Review of a minibinder against a Gemmatimonadota four helix bundle protein

The binder covered a largely helical surface of its target, a four helix bundle protein from Gemmatimonadota. Leucines, phenylalanines and a cysteine made up the middle of that surface, with a short loop at one end and charged side chains around the edge. All structures and effects on binding described here came from computation, and none was measured in an experiment.

Target sequence: MTQTGLPQVTTASDLEDRLVRFGAAICRCINRLPTTRLGLHITSQLLRSATSPAANYAEARAGESQRDFTHKLKLCLKELRETLVWLKLIQELHILRDEQFHKALKEADELVALFVCSVRTLEQRAATTLHKSGIKNQESRMSKHPHRAGSTSLNASP

Starting binder, 91 residues: MKNKADIIFEAIKEFKEIMGENDGIGYELIEFLEYLMDDEETSEDEAAENILFMLNIQLEFLSFDADDEDNKILIKFMEKLKKEIIKLLKQ

Folding the sequences together gives this model.
């Protein structure tokens, strides 16, 4: 952080950089997995799933529509969810227990939560626009907004 | 004596009032912004950074249809909120 610098989260390219740094952090964890059959299996899965979100986000930005953008964000979320599952398995089996692993696990969990919330709001925005064009009803928006993003479910569309 | 969280909540409340004047467009986003601010497991700076994360994604989404009148309203207020949060994080 520079003396006059902005916070690290300011632009879409900064998010891509965050996803790249996340992928690198996971790759460093992979290098510390045992060379057992299980360790090699997890390595193979994590190499793909942890490095793909940055590429998918870059493709989302290059899309041509709101629908393309949202679809690519869902792909990012899918890969982050898979990454989190493998990290939780590593934790449950006590294969890695150091501070760097716990930081990577925490970042994966936070990224999943942020992408879940983001995709949900984009889908709700799209659904609200569609509903408004078909049926204009002021009351339905004011009476119900129970949107807790506690789970990893993406489908809370009306 | 206001802390960063109070200032952000006031800005969100202002947006909520303005969005109410425009048929409630964007209320779904407001609920999630308030949720991010209420998370007791994150610091004020972490919550603000997560809100910026979400605003940046929303603005990118809206950029693909920026001529839509509802989207113009949302972009205007999201850019204002983004600017306020960036200002607070510099403190």

At the start, most contacts came from the binder's third helix, which laid Phe53, Met54, Ile57, Phe61 and Phe64 along the target. Each design was made by editing the parent, meaning the best design up to that point.

Design 1. The binder bearing E69P was predicted to engage the target more tightly than the starting design did. Position 69, in the binder's fourth helix, made no lasting contact with the target as either glutamate or proline, so the contacts did not explain the gain. Proline restricts the backbone and may have steadied the beginning of this helix. The edit was carried forward.

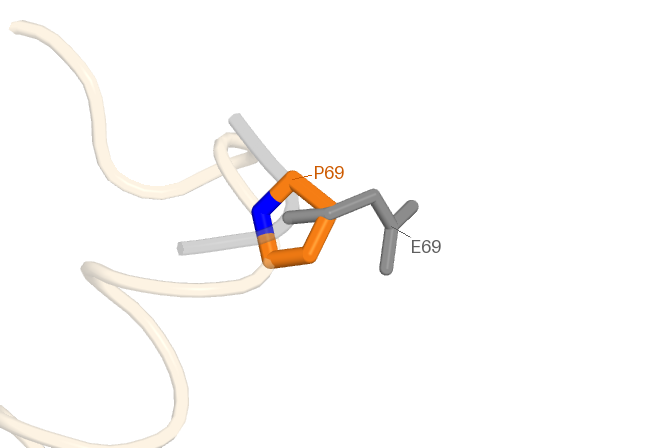
Close-up of E69P, with the old side chain gray and the new one orange; target residues, blue in close-ups, were too distant to be drawn here. The close-ups each come from a single predicted structure, whose polar contacts are dashed; the text follows the consensus of the predictions, so the two can differ.

Design 2. The binder was changed by D68E, and a large impairment of predicted binding followed. Asp68, in a binder loop, had no settled contact with the target, and the longer glutamate only grazed target Arg125 and Thr129. Elsewhere, binder Met54 lost its contact with target Ser118. These changes seemed too small to explain the result, and the shorter aspartate may have mattered for the shape of the loop. The parent was kept.

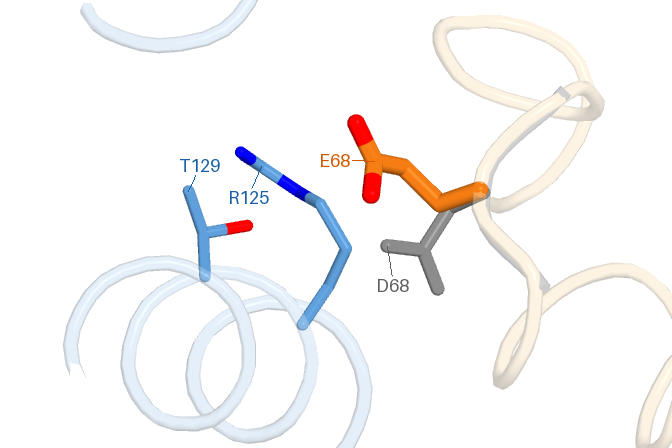
D68E beside target Arg125 and Thr129, with the old binder laid onto the new pose.

Design 3. The I57Y variant was expected to bind far more weakly than the parent. Ile57, in the binder's third helix, had rested against target Phe69 and Ser118. With tyrosine there, the binder could not be placed reliably, so its new contacts were uncertain. A large ring with a polar hydroxyl was probably too much for a site that accommodated isoleucine. The edit was dropped.

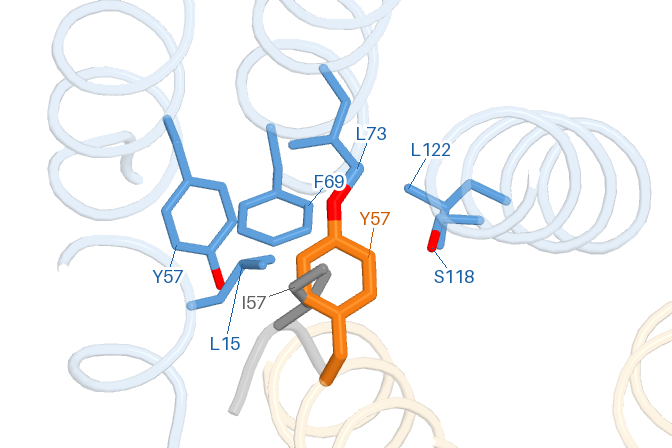
I57Y among target Leu15, Tyr57, Phe69, Leu73, Ser118 and Leu122.

Design 4. For I57V, the computed verdict was a weaker binder than the parent. Valine, one carbon smaller, lay against target Leu15 instead of Phe69 and Ser118. The binder shifted, and its Gln58 gained a hydrogen bond to target Ser118, but its Asn50 lost target Arg18 and Leu114 and its Phe53 lost target Phe115. Together with the tyrosine result, this suggested a site sensitive to size in both directions. Binder Ile57 stayed.

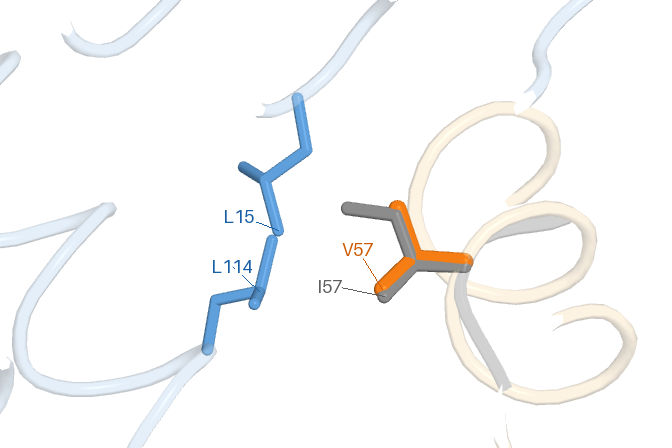
I57V with target Leu15 and Leu114, the old binder superimposed on the new pose.

Design 5. With M54F, the binder was modelled as engaging the target less tightly than the parent did. Met54, in the binder's third helix, had touched target Cys117 and Ser118, whereas phenylalanine touched Leu114 and Cys117. The binder moved, gaining a salt bridge from its Glu28 to target Arg120, but its Asn50 and Phe53 both left target Leu114, and Asn50 lost its hydrogen bond to target Arg18. The rigid ring may have displaced neighbours that flexible methionine left room for. The parent was unchanged.

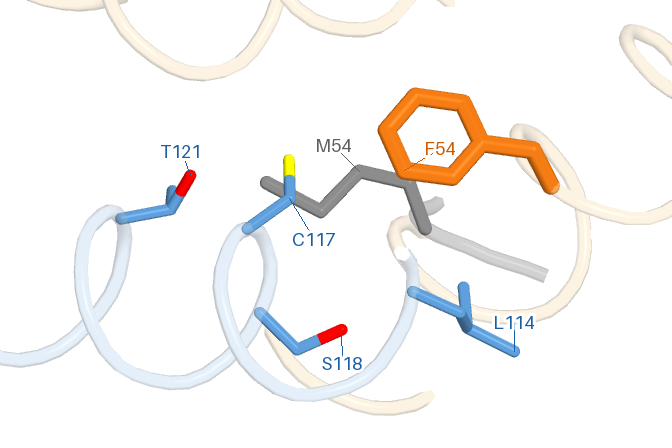
M54F with target Leu114, Cys117, Ser118 and Thr121.

Design 6. The edit D65N brought a steep fall in predicted binding. Binder loop residue Asp65 had only brushed target Gln66, and asparagine brushed both Gln66 and Arg125. The pose changed, adding a hydrogen bond from binder Tyr35 to target Asp109 while removing the same Asn50 and Phe53 contacts that the binder lost in design 4. Such faint local contacts explained little, though the aspartate's charge may have helped organize the loop. The edit was not kept.

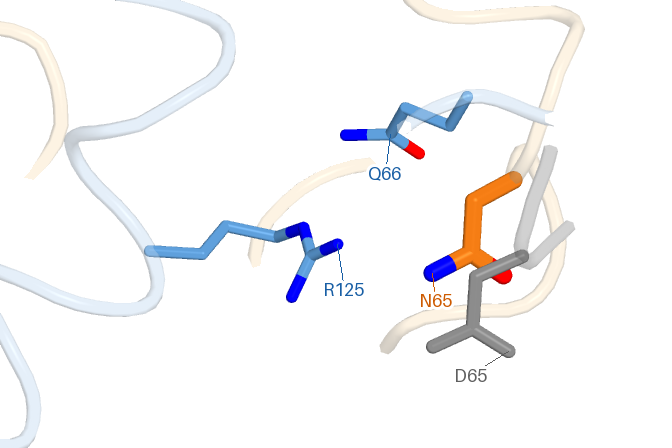
D65N near target Gln66 and Arg125.

Design 7. The F64T variant was predicted to show much weaker binding than the parent. At the end of the binder's third helix, Phe64 had spread across target Gly63, Glu64, Ser65, Gln66 and Phe69, while threonine scarcely reached Gln66. As the binder shifted, its Asn56 also came away from target Leu15 and its Leu74 from target Arg125. A small polar side chain apparently could not replace a broad ring lying against the target loop. Binder Phe64 was retained.

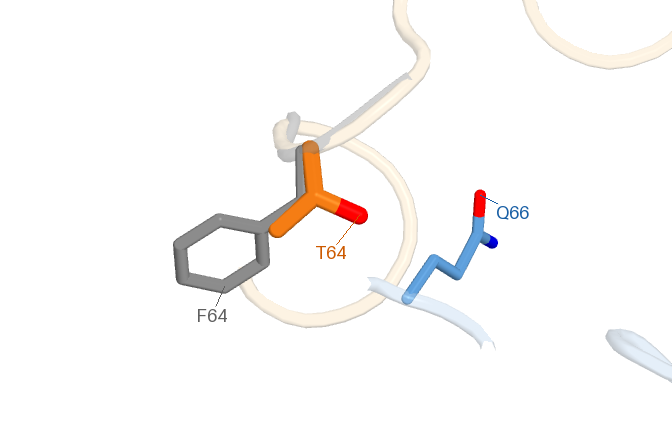
F64T and target Gln66, with the old binder overlaid on the new pose.

Design 8. For G24P, the computed verdict was a greatly improved binder. Gly24, early in the binder's second helix, had made no persistent contact, whereas proline sat against target Thr121 and Gln124. The binder settled into a new pose, with salt bridges from its Asp23 to target Arg125 and from its Glu28 and Glu31 to target Arg120. Its third helix gave up some packing against target Leu114, Phe115 and Ser118. Proline plausibly both supplied a nonpolar surface and stiffened a backbone that glycine had left flexible. This design, carrying E69P and G24P, became the parent.

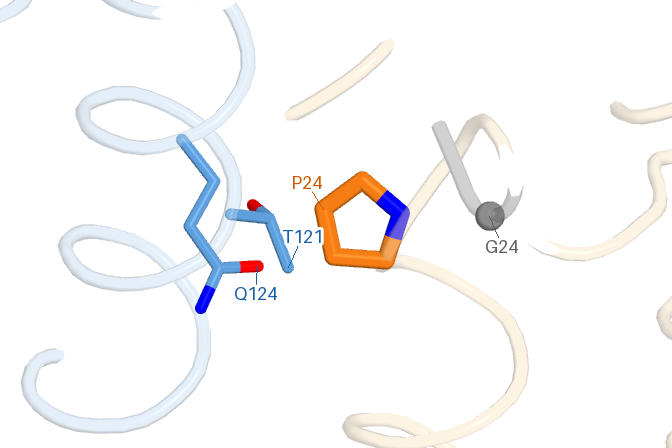
G24P with target Thr121 and Gln124, the old binder laid onto the new pose.

Design 9. The binder bearing K82T was predicted to engage the target about as tightly as the parent did. Neither lysine nor threonine at this position in the binder's fourth helix held a steady contact with the target, which was consistent with the change in charge and length mattering little. The edit was not carried forward.

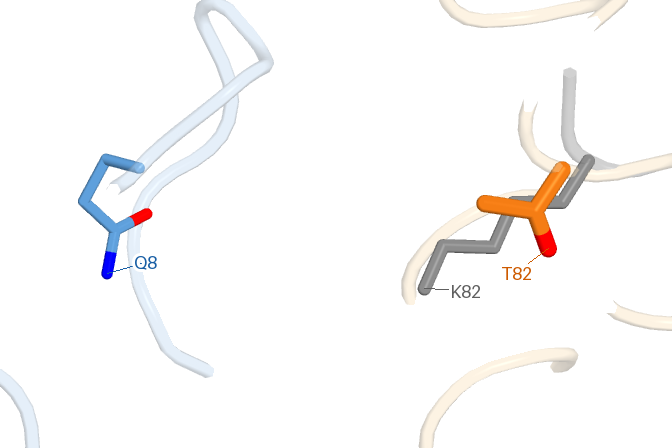
K82T with target Gln8.

Design 10. The binder was changed by Y35K, and modelled binding was severely impaired. Tyr35, in the binder's second helix, had hydrogen bonded to the backbone of target Asp109 and covered Ala113, but lysine found no stable partner. In the altered pose the third helix gained some packing, while binder Glu31, Leu36 and Thr42 lost their respective contacts with target Arg120, Glu110 and Lys106. The tyrosine's ring and hydroxyl probably anchored this side of the interface. The parent stood.

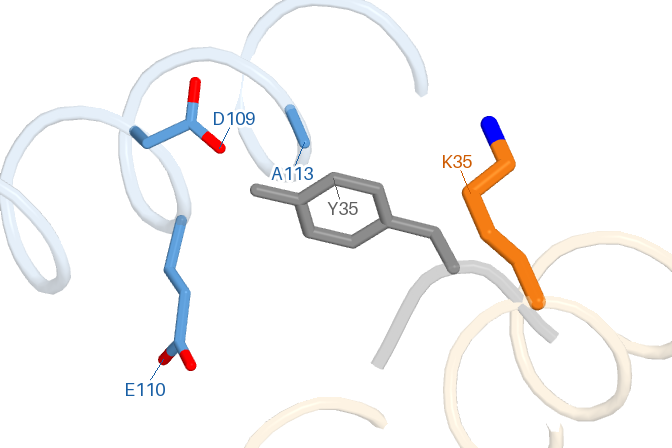
Y35K with target Asp109, Glu110 and Ala113.

Design 11. The N50Q variant was expected to bind on a par with the parent. Asn50, in the binder's third helix, had hydrogen bonded to target Arg18 and Glu110, and the longer glutamine kept only the bond to Arg18. Binder Leu36 also lost its packing against target Glu110, as did binder Glu41 against target Lys106. Either amide seemed adequate here, perhaps because both reached the arginine. The parent kept its asparagine.

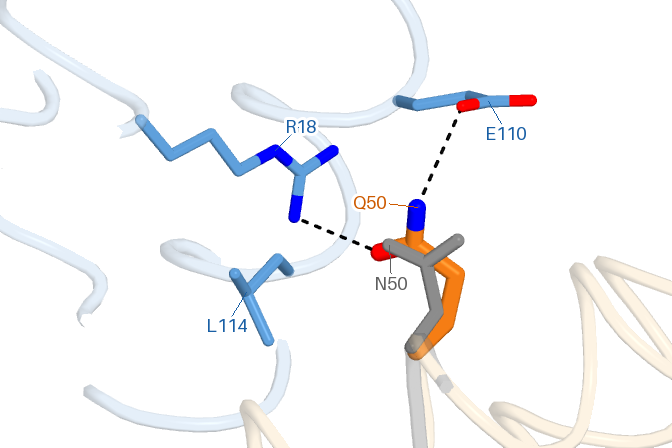
N50Q with target Arg18, Glu110 and Leu114.

Design 12. For D23L, the predicted verdict was a roughly equivalent binder. Asp23, in the loop before the binder's second helix, had formed a salt bridge with target Arg125, which leucine only skimmed. Binder Asn71 picked up a hydrogen bond to that arginine, and binder Glu28 lost its salt bridge to target Arg120. Either the lost bridges contributed little or the new bond offset them. The edit was set aside.

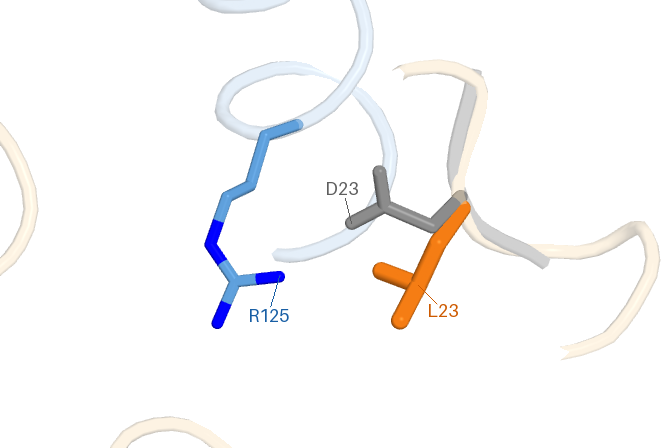
D23L beside target Arg125.

Design 13. With D23H, the binder was computed to hold the target about as tightly as the parent did. Histidine likewise traded the salt bridge to target Arg125 for a glancing contact. Binder Pro24 gained packing against that arginine, while binder Leu36 left target Glu110. Since two unlike replacements were tolerated, this bridge was probably not the main source of the gain in design 8. Asp23 remained in the parent.

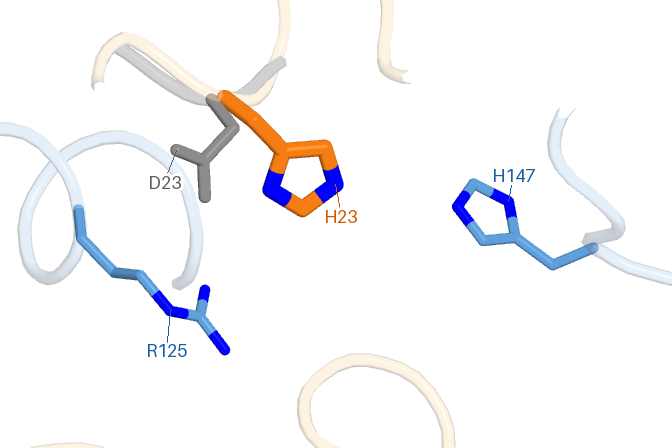
D23H with target Arg125 and His147, the old binder superimposed on the new pose.

Design 14. The edit E28K led to a large loss of predicted binding. Glu28, in the binder's second helix, had lain against target Arg120 and paired with its charge, whereas lysine made only marginal contact with target Gln124. The binder shifted, and although its Ile25 gained packing, its Pro24, Glu31 and Tyr35 lost target Gln124, Arg120 and Ala113, respectively. Design 12 had lost the Glu28 bridge without net cost, so repulsion from the arginine and the wider rearrangement were likelier causes than the missing bridge alone. The edit was dropped.

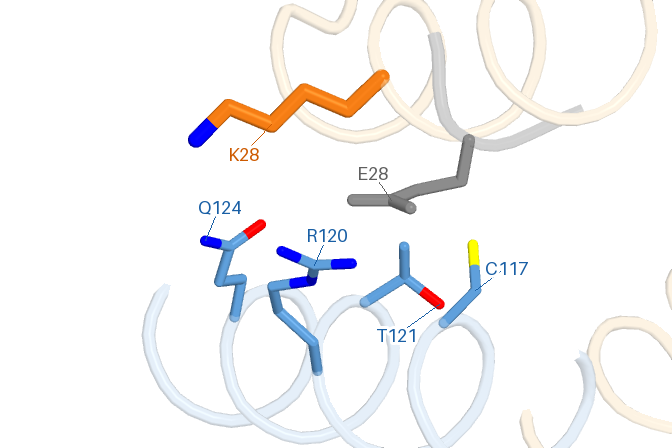
E28K with target Cys117, Arg120, Thr121 and Gln124.

Design 15. The F61V variant was expected to show far weaker binding than the parent. Phe61, in the binder's third helix, had nestled among target Gln66, Phe69, Leu122 and Arg125, with its backbone hydrogen bonded to Gln66. Valine kept the other contacts but lost Arg125 and the hydrogen bond, and binder Ile57 parted from target Phe69. The site seemed to need the ring's reach as well as its nonpolar character. The parent was kept.

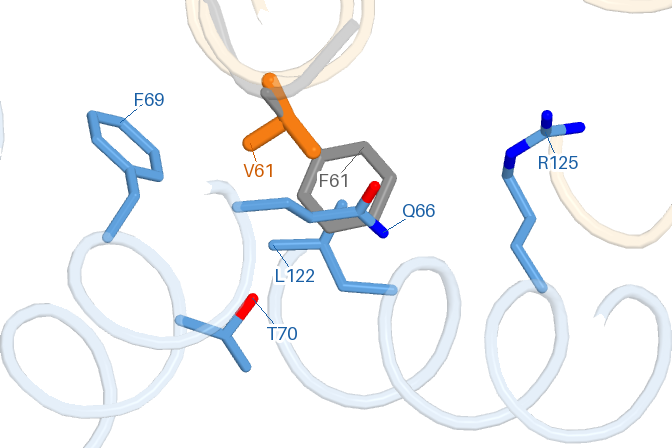
F61V among target Gln66, Phe69, Thr70, Leu122 and Arg125.

Design 16. For E46K, the computed verdict was a heavily impaired binder. Glu46, in the binder's third helix, had formed a salt bridge with target Lys106. Lysine paired instead with target Glu107 and Glu110, but also came near the positive charge of target Arg18. The pose moved, and binder Glu28 and Glu31 lost contacts with target Arg120, as did binder Tyr35 with target Ala113. The new salt bridges apparently did not make up for that repulsion and the disturbance of the second helix. The edit was not carried forward.

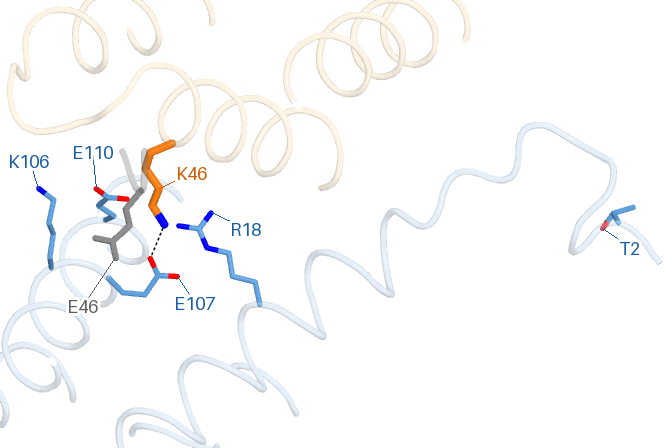
E46K with target Thr2, Arg18, Lys106, Glu107 and Glu110.

The best design overall was design 8, which combined E69P and G24P. It was predicted to bind far better than the start, and its interface was modelled with confidence.

Final binder sequence: MKNKADIIFEAIKEFKEIMGENDPIGYELIEFLEYLMDDEETSEDEAAENILFMLNIQLEFLSFDADDPDNKILIKFMEKLKKEIIKLLKQ

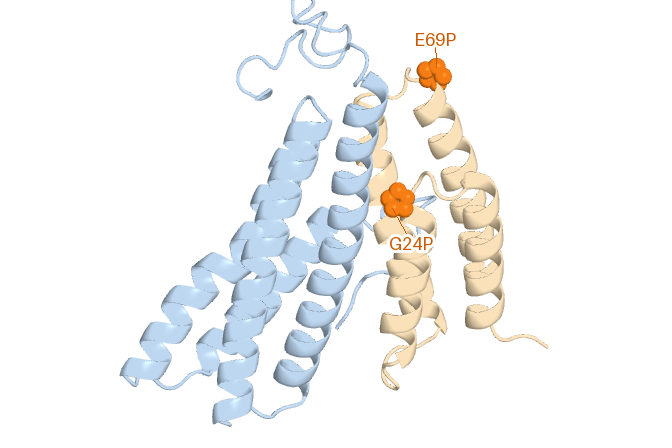
The whole final complex, with the target pale blue, the binder pale orange and the side chains changed by E69P and G24P as orange spheres.

Against this target, the predictions favored a closely fitted nonpolar stripe on the binder's third helix. That meant flexible methionine at 54 against target Leu114 and Cys117, isoleucine at 57 among target Leu15, Phe69, Leu114 and Ser118, and large rings at 61 and 64 around target Gln66, Phe69 and the adjoining loop. Binder Phe32 and Phe53 added to the packing but were never varied. On the second helix, the predictions favored proline at 24 against target Thr121 and Gln124, an acidic residue at 28 facing target Arg120, and tyrosine at 35 by target Asp109 and Ala113. They also favored glutamate at binder position 46, opposite target Lys106, and, despite little or no target contact, aspartates at 65 and 68 and proline at 69. Binder positions 23, 50 and 82 tolerated the replacements tried. On these predictions, the binder edits to avoid were smaller side chains at 57, 61 or 64, aromatic rings at 54 or 57, lysine at 28, 35 or 46, and even conservative changes to the loop aspartates at 65 and 68.